The target was a peptide-binding protein from Cognatishimia, or possibly one domain of it.

Target sequence: MIRWLFALLLTPSVVLADWHDQDRFPLLGSVVNVASDDTLNIRIESDHTSEILGTIAHNAENIEIVATDESDTWGLVNSGEGSGWVRLSYITMPEQPKWHEFKTPMTCFGTEPFWDFRLNIGASQAIYTDYDSQDHPYAVDWMSDIAARPISSIGLGSGSASEGFSALIENQMCHDGMSDRENALRIRLFIHDNGESYGLDGCCGLSP

Starting nanobody, numbered sequentially along the chain: EVQLVESGGGLVQAGGSLRLSCVASGIDISEDLLAWYRQPPGNERDWVATIYFSKSQYADSVKGRFTVSRDNAKNTLYLQMNSLEPEDTATYYCWDRPNRIWGQGTLVTVSS

This is the structural model for those sequences.
């Protein structure tokens, strides 16, 4: 009886992967509820008995939370070359703009070749640093979500197809190819320079 | 003040070896993407090697001859250059990507 009602309300539809909104990540959090002479553990799994990989200071701020576990009790964070899990009872993530609102600076990067692409607050300007470490500033002239889809992808670009950029940033787990760190955003970036175009694949994170 | 300072350059015979150092002060580079570049006389600056945590990448022209490494306790980046060739002659620069900081460079001259 109860199981049938529960299933009607929460069935598989569930699967509803819908019930823990991963599209909201990355988010910034701060450590709370940790004594000043103690630290927050980062664990290899979302389980308090698993191995400790590292620690976070009791007063740390601007911690990028990349995802949560299925129960929303553990958050995925980066630590050194890798990633691990922190218990979210020790993290506050106050109401904050979503990543696709661009109210926090964002850095995107790739390693094949090495490049980065930085968006200022408001995403009015982007700076592309090429493989030779030369900076190319662009105005961001347009930005759009994708019609008839949840906001999990944002297109953006400059106004010229012959000189500028076009990009797609989307909520998708992303690995940089040179570390075991986790990123919640992927970018496909197209650079347009003097009638030539080339595409780059990379990851993005919040860089306050 | 924040800076990167290269050292260890000089004159060396072809087939010889040199070890370059890049010491950072005023910043902690232990989690940074760090790179070596070189600028041959009269030419554009070229990428040589990159290190990011424990993994490294190299330009094809130096693979198997050069090794990039870091010592986080000394806040220092290294470039071990073996089997040097005259075309390795350049001013070598270290670069810290997240902070956008270049060193002043150290000259390496490889004579035949």
């Amino acid at each position: 009886m109860i199981r049938w009602l529960f299933a009607l309300l929460l069935t598989p539809s569930v699967v509803l992967a819908d019930w823990h909104d991963q599209d909201r990540f990355p988010l910034l959090g701060s450590v709370v509820n940790v004594a000043s002479d103690d630290t927050l553990n980062i664990r290899i799994e979302s389980d308090h008995t698993s191995e400790i990989l590292g620690t976070i200071a009791h007063n740390a701020e601007n911690i990028e939370i990349v995802a949560t576990d299925e129960s929303d009790t553990w958050g995925l964070v980066n630590s050194g070359e890798g990633s691990g899990w922190v218990r979210l009872s020790y993290i506050t993530m106050p109401e904050q703009p979503k990543w696709h609102e661009f109210k926090t600076p964002m850095t995107c990067f790739g390693t094949e070749p090495f490049w980065d692409f930085r968006l200022n607050i408001g995403a009015s300007q982007a700076i592309y640093t090429d493989y030779d470490s030369q900076d190319h500033p662009y105005a961001v002239d347009w930005m759009s979500d994708i019609a008839a889809r949840p906001i999990s992808s944002i297109g953006l670009g400059s106004g010229s197809a012959s000189e500028g950029f076009s990009a797609l940033i989307e909520n998708q787990m992303c690995h940089d190819g040179m570390s075991d760190r986790e990123n919640a955003l992927r970018i496909r970036l197209f650079i347009h320079d003097n009638g030539e175009s080339y595409g780059l694949d990379g990851c993005c994170g919040l860089s306050p | 003040e924040v800076q990167l300072v290269e050292s260890g350059g000089g004159l060396v015979q072809a087939g010889g070896s040199l070890r370059l150092s890049c010491v950072a002060s005023g910043i902690d580079i232990s989690e940074d993407l760090l790179a070596w570049y070189r600028q041959p006389p009269g030419n554009e600056r070229d990428w040589v090697a990159t290190i990011y945590f424990s993994k490294s990448q190299y330009a094809d022209s130096v693979k198997g001859r050069f090794t990039v490494s870091r010592d986080n306790a000394k806040n220092t980046l290294y470039l071990q250059m073996n089997s040097l060739e005259p075309e390795d002659t350049a001013t070598y620069y270290c670069w810290d990507r997240p902070n956008r900081i270049w060193g002043q460079g150290t000259l390496v001259t490889v004579s035949s």

Every structure and every effect on binding here came from a prediction model, so they are presumably reasonable guesses, not measurements.

## Round 1: S56Y, Q57Y and R97N

After the substitutions S56Y, Q57Y and R97N, the nanobody's predicted affinity was lower. In its CDR2 loop, Ser56 had grazed the target's Met178, and Gln57 had rested against Phe114 and Met178. In CDR3, Arg97 had hydrogen-bonded to the backbone of the target's Trp115.

The variant could not be placed reliably on the target, and no single substitution could be blamed. The starting design remained the parent sequence, the best so far and the basis for the next round.

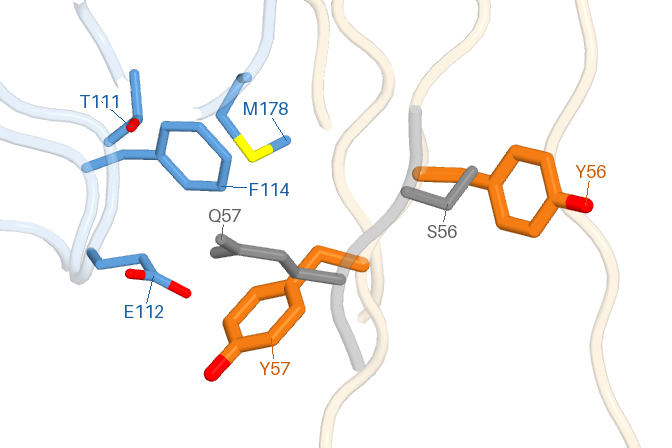
S56Y and Q57Y near the target's Thr111, Glu112, Phe114 and Met178, with old side chains in gray, new ones in orange and target residues in blue. Each close-up shows one of several predicted models, with close polar atoms joined by dashes; a bond that most other predictions lack is treated as absent in the text.

## Round 2: S54T

For S54T in CDR2, the predicted outcome was essentially no change in affinity. Serine had made a hydrogen bond to the target's Glu81, and so did threonine. Both carry a hydroxyl, and the extra methyl group apparently mattered little. The parent sequence kept Ser54.

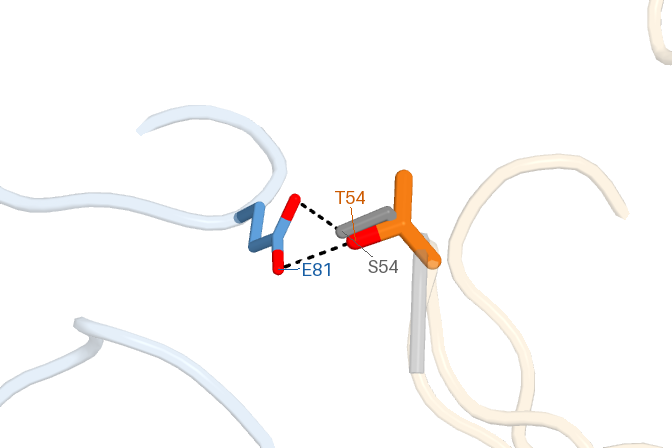
S54T beside the target's Glu81.

## Round 3: Y52P

Introducing Y52P brought a steep decline in modelled binding. Tyr52, in CDR2, had lain against the target's Met178 and Ser179, and with proline there was no dependable bound structure. Proline has little reach, restricts the backbone and lacks an amide hydrogen, so it may have distorted the loop as well as removing contact. It was dropped.

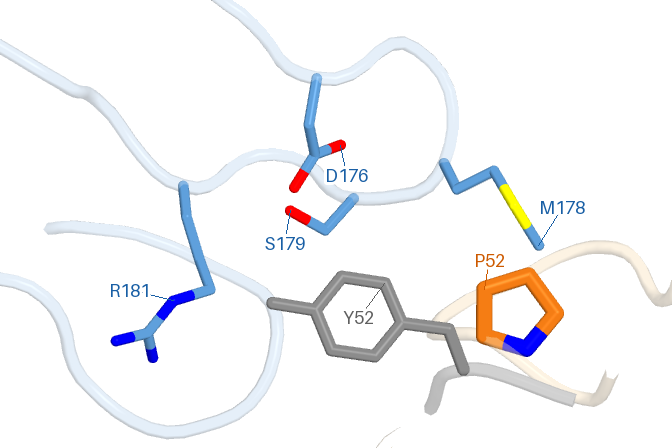
Y52P, laid onto the parent's pose, near the target's Asp176, Met178, Ser179 and Arg181.

## Round 4: S54I

S54I was predicted to be unfavorable for binding. Isoleucine still touched the target's Glu81 but could not hydrogen-bond to it, and a greasy side chain is probably a poor neighbor for a carboxylate. The nanobody's Arg100 gained a hydrogen bond to the target's Thr129 and a salt bridge to Asp135, which evidently did not compensate. Ser54 stayed.

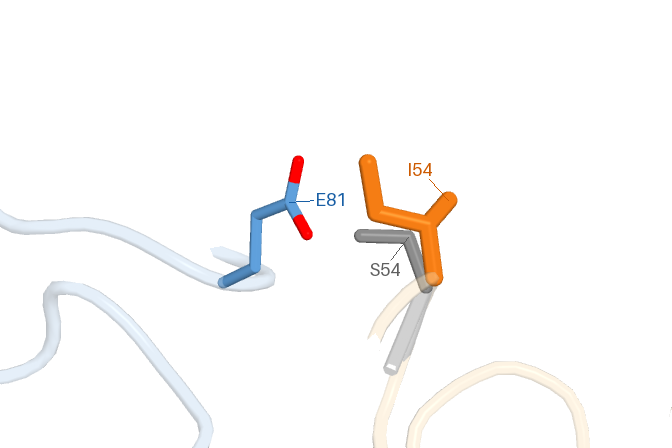
S54I beside the target's Glu81.

## Round 5: F53Q

Checked in silico, F53Q looked like a major downgrade. The ring of Phe53, in CDR2, had nestled against the target's Gly80, Glu81, Ser179 and Arg181, spanning two stretches of loop. The glutamine variant had no trustworthy pose. A flexible amide presumably could not replace that broad, flat surface, and the parent sequence was unchanged.

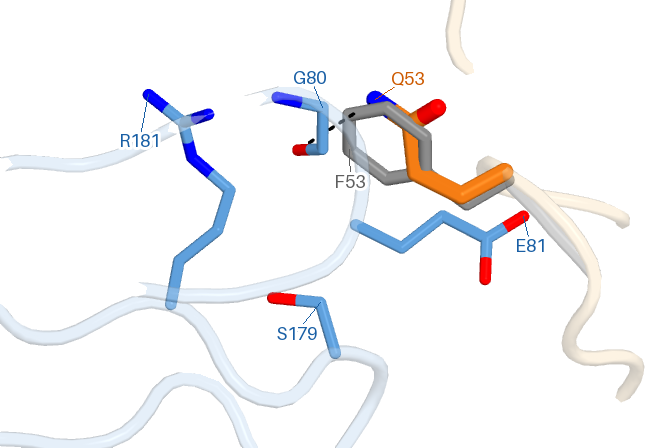
F53Q among the target's Gly80, Glu81, Ser179 and Arg181.

## Round 6: K55Y

With K55Y in CDR2, the computed affinity was higher. Both side chains leaned on the target's Met178, but an aromatic ring may suit methionine better than a flexible, charged lysine does.

The interface also shifted. The nanobody's Tyr52 gained contact with the target's Thr111, Phe114 and Asp176. Meanwhile its Tyr37 and Arg97 lost their hydrogen bonds to the backbone of Tyr131 and Trp115, respectively, and its Trp102 left Ser133. This variant became the parent sequence.

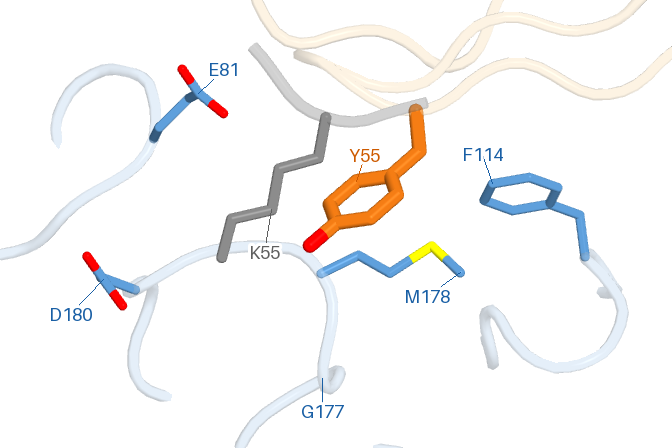
K55Y near the target's Phe114, Gly177, Met178 and Asp180.

## Round 7: Y55F

The prediction for Y55F was about the same affinity as before. Phenylalanine sat against the target's Met178 just as tyrosine had, suggesting that the ring mattered more than the hydroxyl at this stage. Tyr55 was retained.

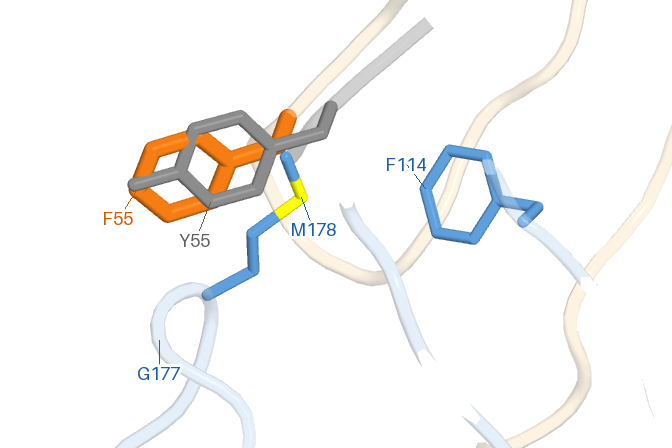
Y55F near the target's Phe114, Gly177 and Met178.

## Round 8: Y52K

Putting in Y52K gave a sharp drop in predicted binding. Tyr52 had been touching the target's Thr111, Phe114, Asp176 and Met178, with a hydrogen bond to Asp176. Lysine kept only Met178 and formed no salt bridge with the aspartate.

The nanobody's Tyr37 and Trp102 recovered the contacts lost in round 6, but in this setting the missing ring seemed to matter more. The substitution was set aside.

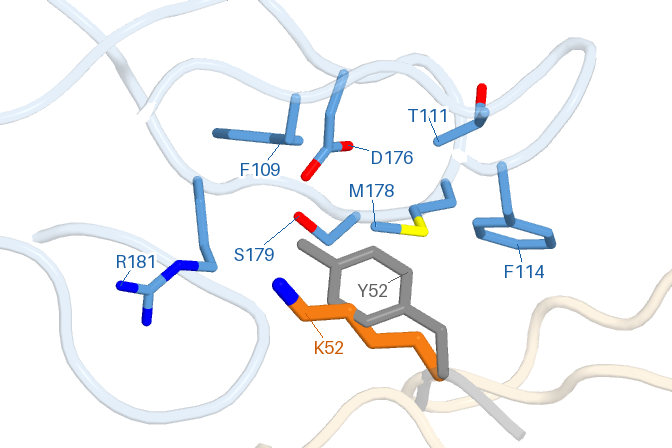
Y52K near the target's Thr111, Phe114, Asp176 and Met178.

## Round 9: Y52K, Q57E and P98T

Together, Y52K, Q57E and P98T were favorable in the model. Lys52 again gave up the target's Thr111 and Asp176, but this time reached Phe114 as well as Met178. Gln57 had merely touched Phe114, whereas Glu57 lay against Pro113 and Phe114 and hydrogen-bonded to the backbone of Glu112 and Phe114. Neither proline nor threonine at CDR3 position 98 had lasting contact with the target.

Elsewhere, the nanobody's Tyr55 reached the target's Thr111 and its Trp95 gained a hydrogen bond to Ser133. Its Glu31 lost a salt bridge to Arg181, and its Tyr37 no longer pressed against Ser133.

Since Y52K alone had done badly, the accompanying changes apparently made the difference. A carboxylate is a good acceptor for backbone amides, making Glu57 a plausible contributor, but its effect was never separated from that of Thr98. All three went into the new parent sequence.

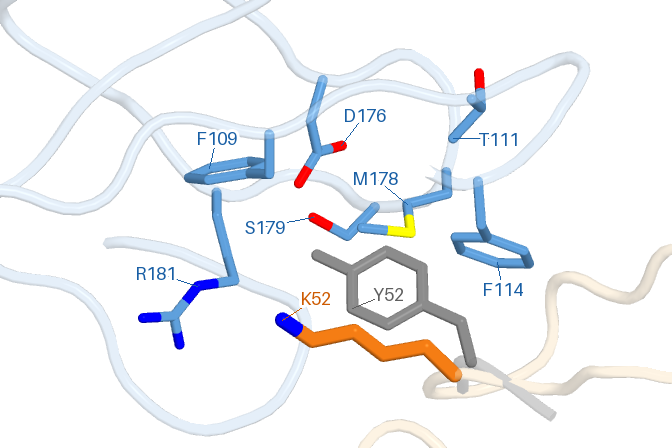
Y52K, one of this round's substitutions, near the target's Thr111, Phe114, Asp176 and Met178.

## Round 10: F53N, Y55H and R100H

On the computer, the combination of F53N, Y55H and R100H looked like a severe downgrade. Phe53 had covered the target's Gly80, Glu81, Ser179 and Arg181. Tyr55 had by now settled against Thr111, Phe114 and Met178, with a hydrogen bond to Glu112. Arg100, in CDR3, had formed a salt bridge with Asp135, though close to the target's positively charged Arg118.

The model found no convincing complex. Losing Phe53 might have been enough, given round 5, but the effects could not be separated. None was kept.

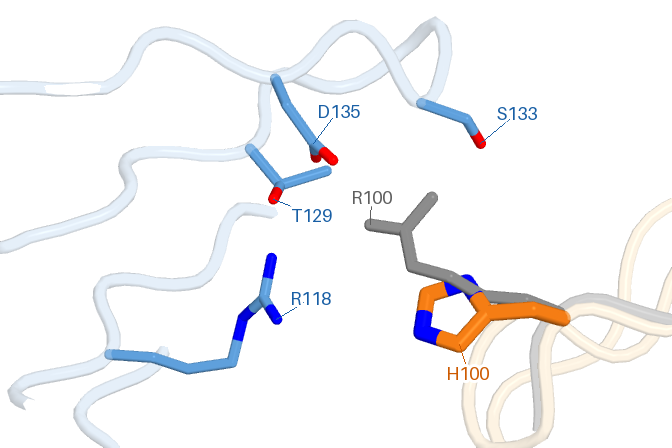
R100H, laid onto the parent's pose, near the target's Arg118, Thr129, Ser133 and Asp135.

## Round 11: R97Q

After R97Q, the expected affinity was much lower. In the current parent sequence, Arg97 formed a salt bridge with the target's Asp116, hydrogen-bonded to the backbone of Thr129 and Asp130, and lay along Thr129.

Glutamine still touched Thr129 and hydrogen-bonded to Asp116 and Ser133, while the nanobody's Arg100 came against Arg118. The salt bridge and backbone bonds were gone, however, suggesting that the site needed arginine's charge and reach. Arg97 stayed.

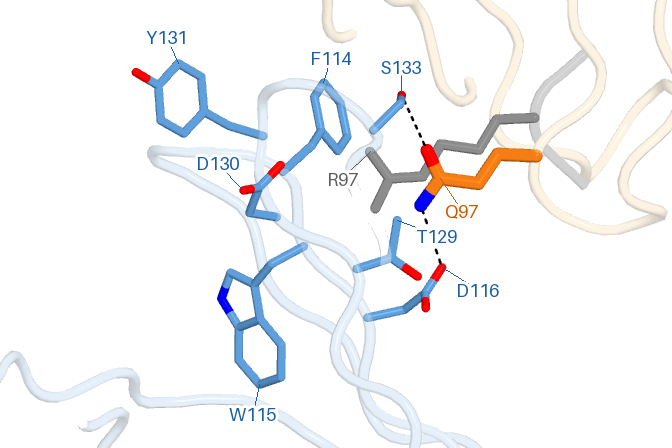
R97Q near the target's Asp116, Thr129, Asp130 and Ser133.

## Round 12: R97F

For R97F, the model forecast a large loss of affinity. Phenylalanine kept the contact with the target's Thr129 but none of arginine's polar bonds. The nanobody's Tyr37 traded its hydrogen bonds to the Asp132 backbone and Ser133 side chain for bonds to the backbone of Tyr131 and Ser133, and its Trp95 lost the bond to Ser133. Bulk seemed no substitute for charge and hydrogen-bond donors, and the variant was discarded.

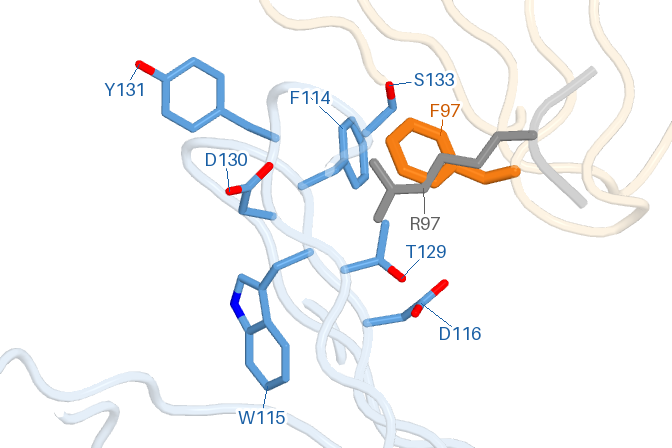
R97F near the target's Asp116, Thr129, Asp130 and Ser133.

## Round 13: T50D, S54L and Y55S

Introducing T50D, S54L and Y55S into CDR2 produced a heavy decline in computed binding. Thr50 had touched the target's Phe114, Ser54 had bonded to Glu81, and Tyr55 had contacted Thr111, Glu112, Phe114 and Met178.

No reliable pose emerged. A charge next to Phe114, a hydrocarbon next to Glu81 and the loss of a ring could each have hurt. The parent sequence stood.

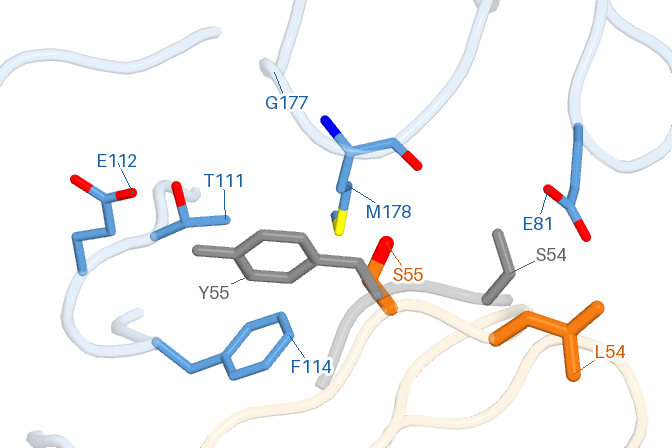
S54L and Y55S, laid onto the parent's pose, near the target's Glu81, Thr111, Glu112, Phe114 and Met178.

## Round 14: F53S

F53S came out as strongly unfavorable in the prediction. The model could not settle on a bound arrangement, and serine was presumably too small to cover the target's Gly80, Glu81, Ser179 and Arg181 as the ring had. Like F53Q, this pointed to a need for a large, flat side chain. Phe53 remained.

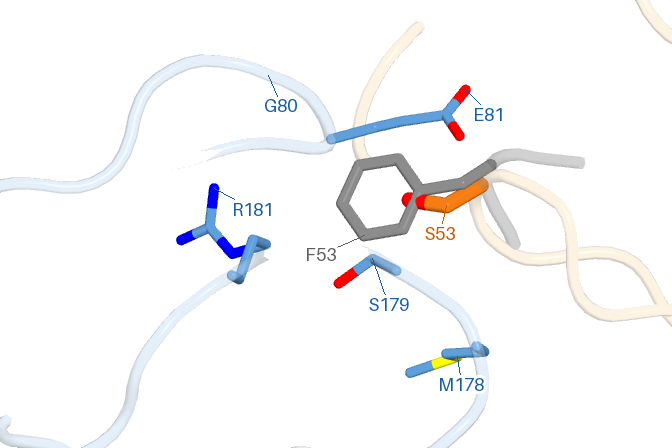
F53S, laid onto the parent's pose, near the target's Gly80, Glu81, Ser179 and Arg181.

## Round 15: E31W

Tested in silico, E31W looked like a big step down. Glu31, in CDR1, had hydrogen-bonded to the backbone of the target's Gly80 and, in an earlier parent, had paired with Arg181. Tryptophan is bulky and cannot accept hydrogen bonds as a carboxylate does, but without a credible pose the cause remained uncertain. Glu31 was kept.

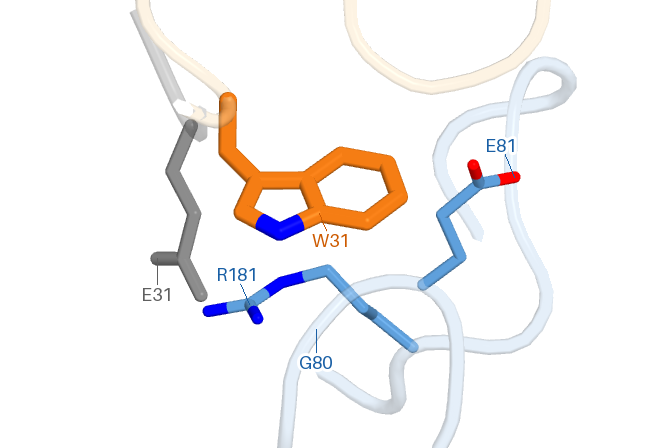
E31W, laid onto the parent's pose, near the target's Gly80, Glu81 and Arg181.

## Round 16: S54R

After S54R, the predicted affinity was higher. Where serine had bonded to the target's Glu81, arginine lay along Met178 and Ser179, hydrogen-bonded to the Ser179 backbone and formed a salt bridge with Asp180. Its own backbone also bonded to that of Met178. The nanobody's Glu31 regained its salt bridge to Arg181, and its Phe53 reached Met178.

Among these acidic neighbors, serine and threonine had offered a hydrogen bond and isoleucine none. Arginine probably did better by adding length and a complementary charge. It was carried forward.

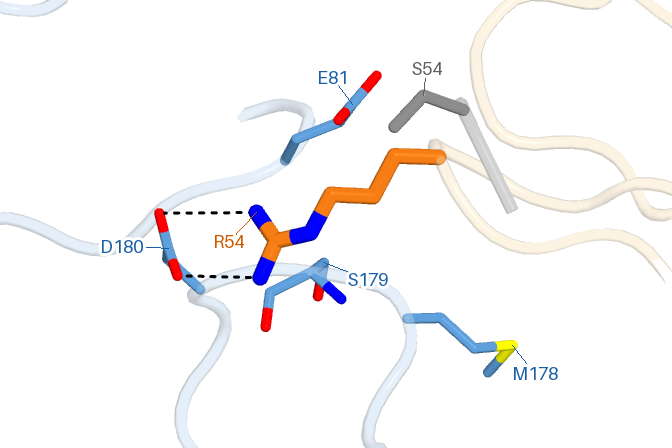
S54R near the target's Glu81, Met178, Ser179 and Asp180.

## The final design

The best design carried Y52K, S54R, K55Y, Q57E and P98T. It was predicted to bind far better than the starting nanobody, with a confidently modelled interface.

Final sequence: EVQLVESGGGLVQAGGSLRLSCVASGIDISEDLLAWYRQPPGNERDWVATIKFRYSEYADSVKGRFTVSRDNAKNTLYLQMNSLEPEDTATYYCWDRTNRIWGQGTLVTVSS

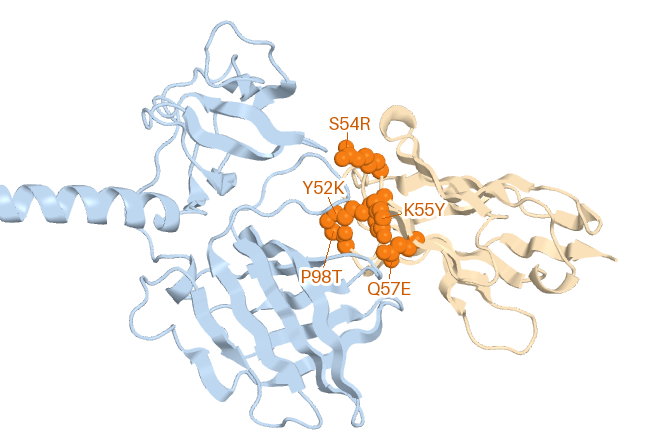
The final complex, with the target in pale blue, the nanobody in pale orange and the side chains that differ from the start as orange spheres.

## What the target wants from a binder

The predictions favored covering the target's Phe114 and Met178, largely with CDR2. That meant keeping phenylalanine at nanobody position 53 and placing an aromatic ring at 55, with Leu33 and Thr50 also resting on Phe114. Position 52 depended on context: lysine was favored only in the company of Glu57, which bonded to the target's backbone, and Thr98.

Around that patch, the predictions favored matched charges: the nanobody's Arg54 with the target's Asp180, Arg97 with Asp116, and Glu31 with Arg181. Each of those nanobody residues also bonded to the target's backbone. The nanobody's Arg100 paired with Asp135, and its Tyr37, Trp47 and Trp95 held the stretch from Tyr131 to Ser133, though none of these was tested alone.

The changes to avoid, according to the model, were a smaller polar residue at 53, proline or an unaccompanied lysine at 52, a greasy side chain such as isoleucine at 54, tryptophan at 31, and a neutral replacement for Arg97.